# Shaping a nanobody against a methyltransferase

How can one binder suit a surface that is both oily and highly charged? This site on the target, a methyltransferase, mixes aliphatic and aromatic side chains with arginines and acidic residues across strands and loops. Covering nonpolar groups is generally favorable, while taking water away from a charge has a cost that new interactions must repay.

Target sequence: MSGQETAREFTSQMAVRRGRWRLYVALLGTTERWPEHSFNRALPVPTFTERADALSALGFELLPGAEWTWTEDSETHGDPSSAVLLIAETRVRSRAGVGA

Starting nanobody (VHH): EVQLVESGGGVVQPGGSLRLSCAASGFDFKYYDMYWYRQAAGIERELIASILGSRVTLYADSVKGRFTISRDNSENTMYLQMNSLRAEDTGLYYCVKNDGDDGIPSSDDEYLHWGQGTLVTVSS

Here is the predicted structure of the unmutated complex.
Amino acid sequence: MSGQETAREFTSQMAVRRGRWRLYVALLGTTERWPEHSFNRALPVPTFTERADALSALGFELLPGAEWTWTEDSETHGDPSSAVLLIAETRVRSRAGVGA
Amino acid sequence: EVQLVESGGGVVQPGGSLRLSCAASGFDFKYYDMYWYRQAAGIERELIASILGSRVTLYADSVKGRFTISRDNSENTMYLQMNSLRAEDTGLYYCVKNDGDDGIPSSDDEYLHWGQGTLVTVSS
């Protein structure tokens, strides 16, 4: 367990578009492809366990005490008749690896 | 056919402000998530801000609280308001459209459309 200073935090989001929920980790400040998982359904909304399992499979875990927060918006700015954009987000960290 | 033209870069003192614009054409702007990247000399490009839909935003920790991404779909224009500028903000700033899945930028450059960049220089 040497050198566990990689406490870098990331934002994870989960959004529904085109009938399916996708969960991903935003790797801002890098050029890396964002890890992502698709649940292939609109309903039911992925459970807390499903989200945690997806994050773990992607190599991440929620920060202690982190909660999912929701944002609702019009998909097209200034057009309230456009589809509703629903996004959940939380804070995550990389799961620690042995020996870097 | 996709064209992204950045403007608004310049020379500014630390603590100053700039507002970058990105004029977009050749695609239906309002239906695409949009991104700002920057590149300092000798460093790889970094994604610093994204706007999903009309106002759902993400920021790199290095710019959070100082930069604001926004868009005006009627003008096909994206903006980056940069306040409290620091020397380390110096670099080329690129407007980017991603043809990949919404909200998830592609790592494959063939699916990213880049502007030419606008230079921001923060120096005393």

None of these binders was made or assayed, so all structures and outcomes are predictions. Numbering runs sequentially along each chain and follows no antibody scheme. Each round alters the current lead, the best binder so far, and is compared with it.

## CDR2 and CDR1 along the target's strands and loops

What does L52->F do in the binder's CDR2? The variant ranks about level with the start, which remains the current lead. Leucine rests against target I87, and the larger phenylalanine also reaches W34, but the extra contact brings no evident benefit.

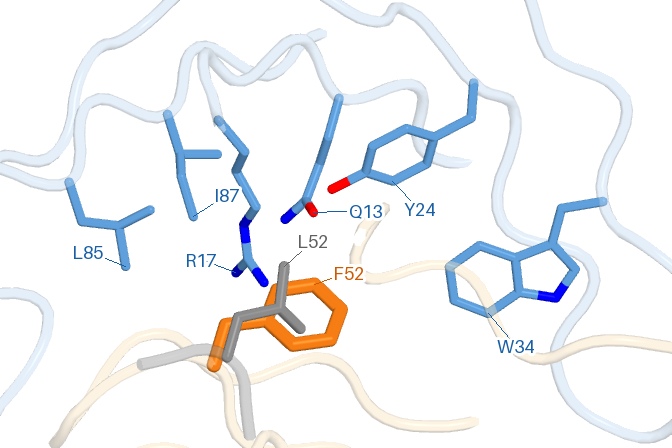
L52->F is shown near target W34 and I87, with the old side chain gray, the new one orange and target residues blue. In every panel, a dashed line is a polar contact in that particular model; the text follows the consensus of the predictions, so the two can differ.

How does the binder fare with D33->E in CDR1 and L58->K in CDR2? It is less likely to bind, by the model, and both changes are dropped. Binder D33 pairs with target R17, while binder L58 lies against target T11, Q13, A26, L28 and W34. The variant cannot be placed reliably. A charged lysine may suit that partly oily patch poorly, though either change could be responsible.

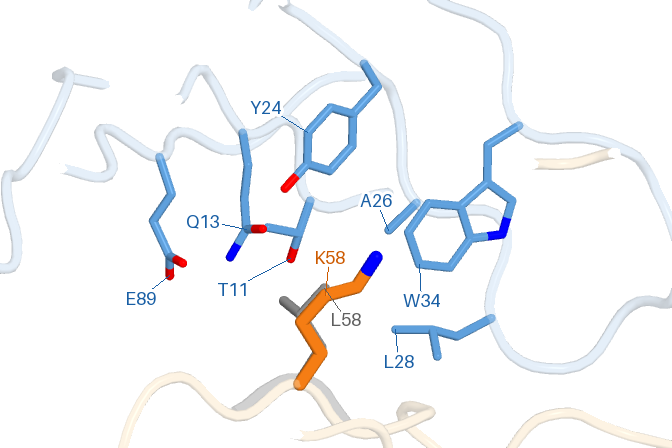
L58->K is laid onto the earlier design's pose, beside target T11, Q13, A26, L28 and W34.

What follows from K30->G in CDR1? This design ranks far higher and becomes the current lead. The lysine leans on target T76, whereas glycine forms a backbone-to-backbone hydrogen bond with target H77, perhaps because its flexibility lets the loop settle closer. Elsewhere, binder R55 gains a hydrogen bond to the backbone of target E72, and binder I104 meets target W34.

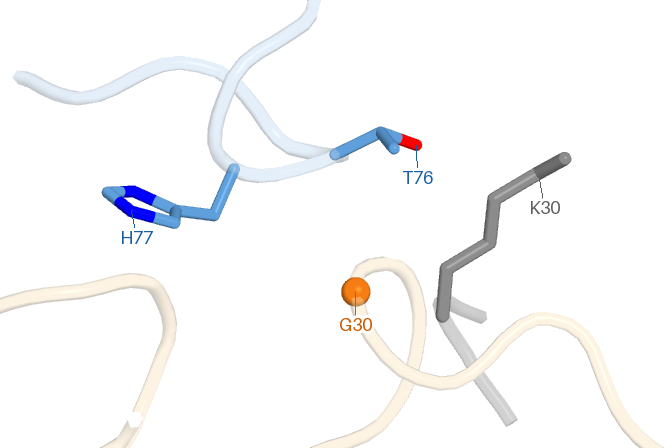
K30->G is shown beside target T76 and H77.

What if Y31->G in CDR1 accompanies L58->S in CDR2? The pair is inferior by the score and is set aside. Binder position 31 only grazes the target before and after. Serine at 58 hydrogen-bonds to target Q13 and still touches L28, but gives up T11 and W34. Lost nonpolar contact is a plausible cause, although a second glycine might also loosen CDR1.

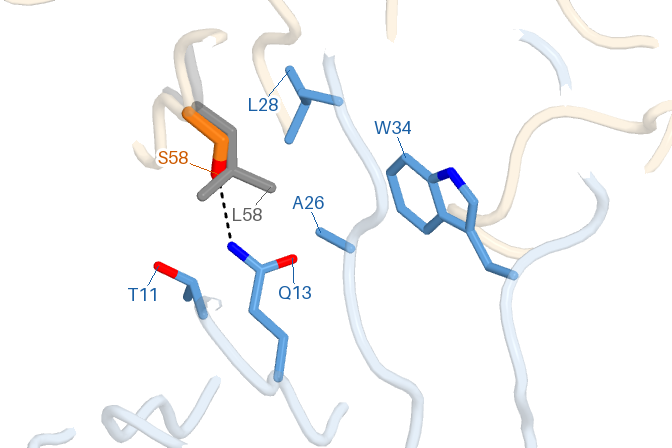
L58->S appears among target T11, Q13, L28 and W34.

## CDR3 near target Y24, and the edge around target H77

What comes of G103->L in CDR3? A stronger binder is expected, and the change is kept. Glycine only skims the surface, while leucine lies against target A15, R17 and Y24. It probably fills space beside the aromatic ring and the arginine's hydrocarbon stem. Binder R55 also shifts, trading contact with target T71 for a backbone hydrogen bond to target D73.

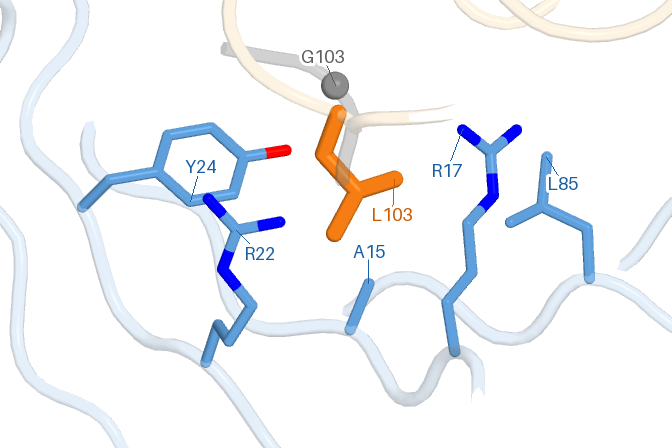
G103->L is drawn with target A15, R17, R22 and Y24.

Does S54->G in CDR2 alter the ranking? Hardly at all, so serine stays. Glycine loses the side-chain hydrogen bond to target D73 and the contact with target H77, but retains the backbone bond to D73. The serine side chain therefore seems to add little.

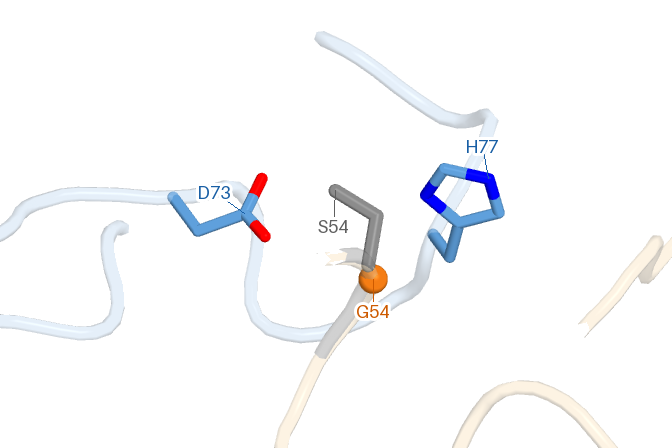
S54->G is shown next to target D73 and H77.

How do G30->N in CDR1 and L103->H in CDR3 work together? The result is superior by the score and takes over as the current lead. Asparagine keeps the backbone bond with target H77, adds a hydrogen bond to that residue's backbone and nestles against it. Histidine holds on to target Y24 but leaves A15 and R17.

Other contacts rearrange too. Binder Y31 settles against target R17 and E75, binder D33 loses its salt bridge to R17, and binder L58 parts from target W34. This round alone cannot divide the credit.

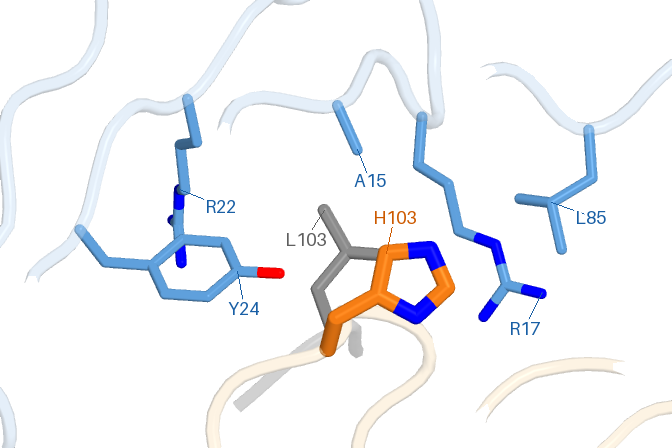
L103->H appears with target A15, R17 and Y24.

What happens with H103->L alone, leaving binder N30 in place? The design ranks lower, so histidine is retained. Leucine regains target A15 and R17, and the salt bridge from binder D33 to R17 returns, while binder Y31 loses its hold on target R17 and E75. In this setting, histidine may help through the arrangement it allows around the arginine.

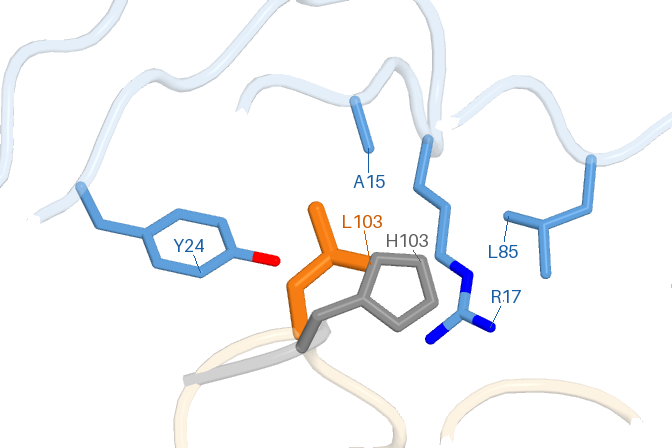
H103->L is drawn beside target A15, R17 and Y24.

## Around target I87 and L28

Where do D28->T in CDR1 and L52->S in CDR2 leave the design? It is far less likely to bind, by the model, and neither change survives. In the current lead, binder D28 merely brushes target T76, while binder L52 covers target I87. The variant has no dependable modelled placement. Putting a small polar serine opposite isoleucine is the likelier culprit, but its effect is not isolated.

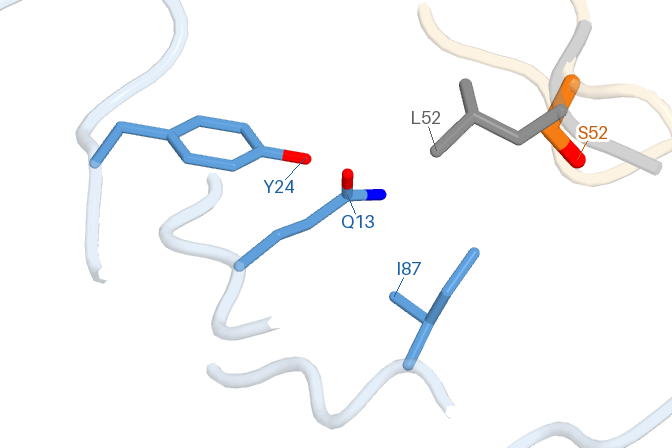
L52->S is shown with target Q13, Y24 and I87.

What about L58->I in CDR2 with S107->T in CDR3? This is expected to be a weaker binder, and the current lead stands. Isoleucine keeps target T11 and L28 and adds Q13 and A26, while threonine touches target R33 just as serine does. These contacts do not explain the decline.

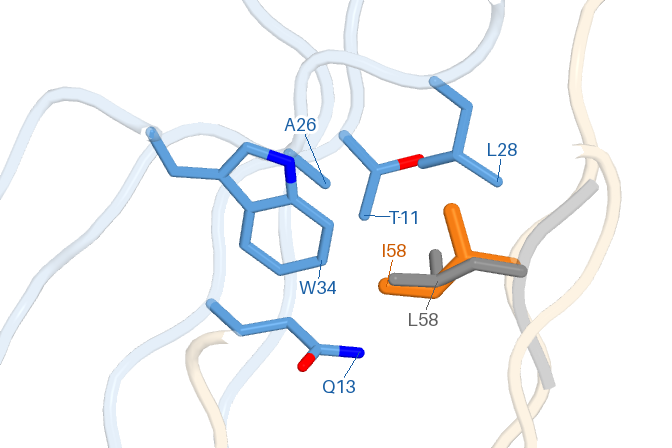
L58->I appears among target T11, Q13, A26 and L28.

## CDR1 and CDR3 around target R17

What results from D33->A in CDR1 together with H103->L in CDR3? The combination ranks higher and is carried forward. Neither residue at binder position 33 has a steady target contact here. Leucine spreads over target A15, R17, R22 and Y24. Salt bridges form from binder D101 to target R22 and from binder D102 to target R17 and R18, although binder N30 loses its hydrogen bonds to target H77.

Since H103->L alone ranks lower, D33->A makes the difference. Removing that aspartate may free target R17 to pair with CDR3.

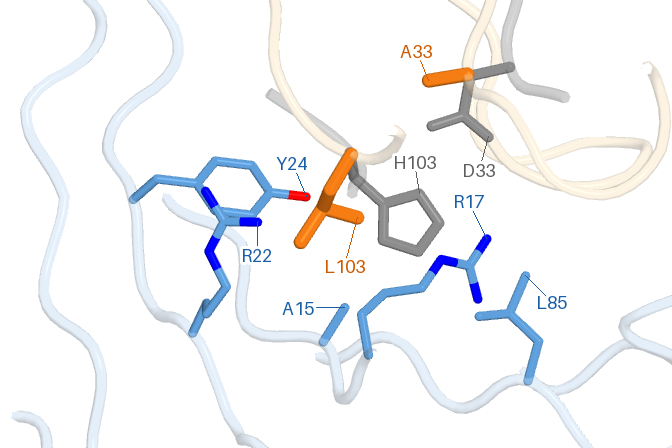
The variant with H103->L and D33->A is shown near target A15, R17, R22 and Y24.

How does L103->Y in CDR3 compare? By the score it is inferior, and leucine stays. Tyrosine still touches target A15 and R17 and adds a hydrogen bond to the backbone of target V16, but abandons R22 and Y24. The long, flat side chain apparently fits this patch less well.

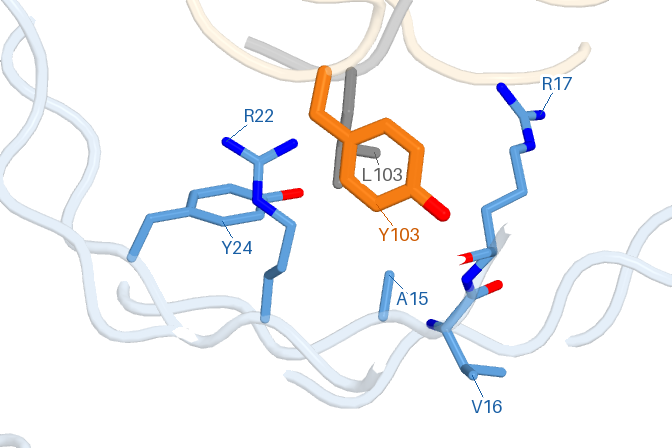
L103->Y is drawn with target A15, V16, R17, R22 and Y24.

What is the effect of Y31->N in CDR1? Predicted binding is about the same, and the change is not adopted. The backbone hydrogen bond to target R17 persists. Asparagine exchanges tyrosine's packing against target R17 and E75 for a hydrogen bond to T76, and binder L52 picks up target L85. Gains and losses may simply balance.

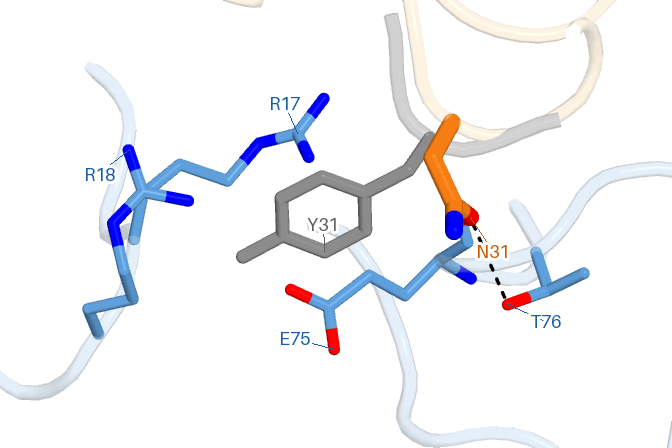
Y31->N appears beside target R17, E75 and T76.

And if Y31->F in CDR1 is paired with L103->I in CDR3? The score scarcely moves, leaving the current lead in place. Phenylalanine preserves tyrosine's contacts and adds target R18. Isoleucine keeps target R17 and Y24 but loses A15 and R22, and binder I104 slips off target E36. Both changes may be tolerated, or their effects may cancel.

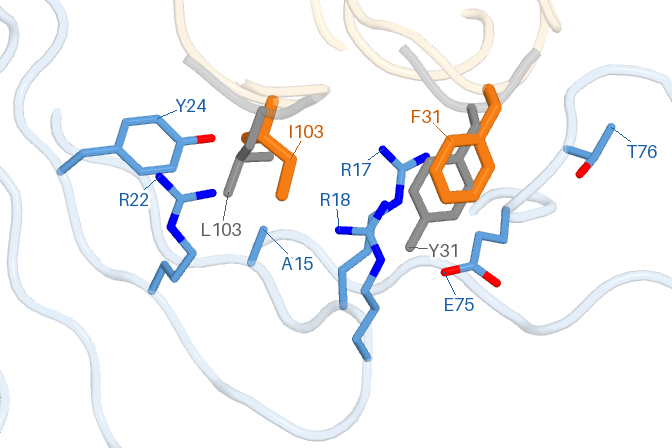
Y31->F and L103->I are shown with target A15, R17, R18, R22, Y24 and E75.

## CDR3 against target Y24 and W34

How does the design respond to I104->P in CDR3? It ranks far lower, and proline is rejected. Both residues touch target Y24, W34 and E36. Binder D102 loses its salt bridge to target R18, yet other contacts appear, including a bridge from binder D101 to target R20, so contacts alone do not account for so large a fall. Proline restricts the backbone and lacks an amide hydrogen, which may strain the loop.

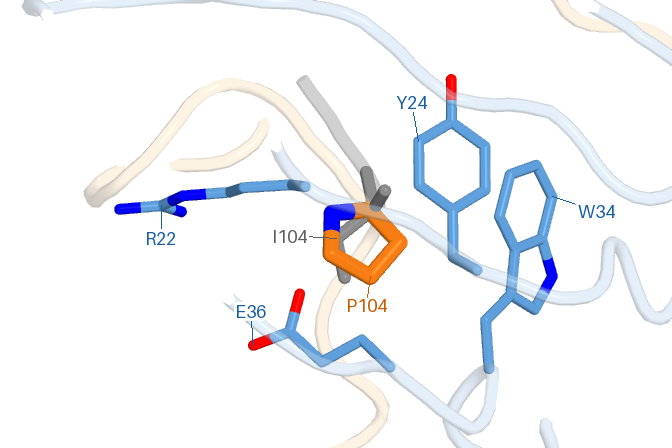
I104->P is drawn against target Y24, W34 and E36.

What does I104->V do at the same spot? The variant is about as likely to bind, by the model, and isoleucine is kept. The shorter valine loses target E36 but still meets Y24 and W34. This suggests that a branched nonpolar side chain reaching these rings is enough.

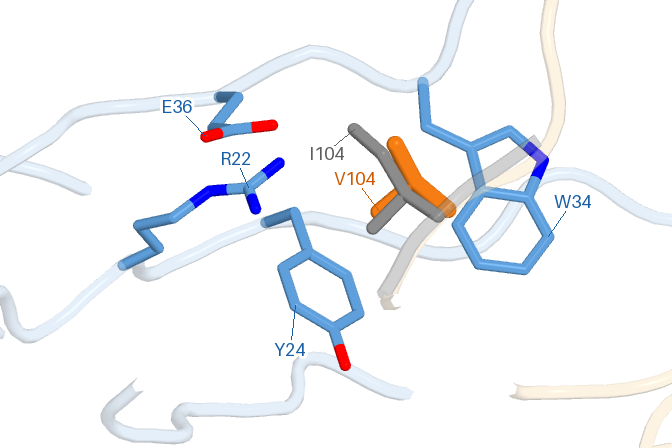
I104->V is shown beside target Y24, W34 and E36.

## The whole interface

The best design overall is the one produced by D33->A with H103->L. It differs from the start by K30->N, D33->A and G103->L, ranks far higher, and has a confidently predicted interface.

Final sequence: EVQLVESGGGVVQPGGSLRLSCAASGFDFNYYAMYWYRQAAGIERELIASILGSRVTLYADSVKGRFTISRDNSENTMYLQMNSLRAEDTGLYYCVKNDGDDLIPSSDDEYLHWGQGTLVTVSS

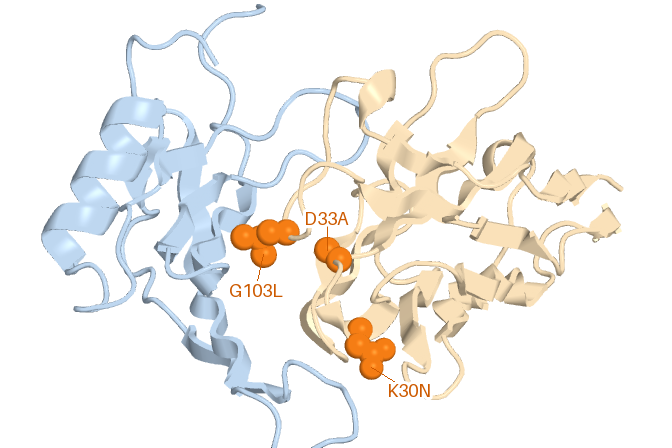
The final complex shows the target in pale blue and the binder in pale orange, with side chains that differ from the start as orange spheres.

The predictions favor a nonpolar center. Binder L47 and L58 cover target L28, binder L52 and V56 cover target I87, and isoleucine or valine at binder position 104 meets target Y24 and W34. Leucine suits binder position 103 when 33 is alanine, whereas histidine ranks above it alongside D33 and N30.

Around that center, they favor CDR3 aspartates at 101 and 102 facing target R22, R17 and R18, with backbone hydrogen bonds from binder positions 31, 47 and 54. The side chains at 31 and 54 allow some variety. At binder position 30, glycine ranks far above lysine, and the best design carries asparagine.

The predictions argue against proline at 104 and tyrosine at 103 of the binder. Serine at 52 and replacements for leucine at 58 also look risky, though that evidence comes only from paired changes. Added contacts alone do not ensure a higher rank, so each change is best judged together with its neighbors.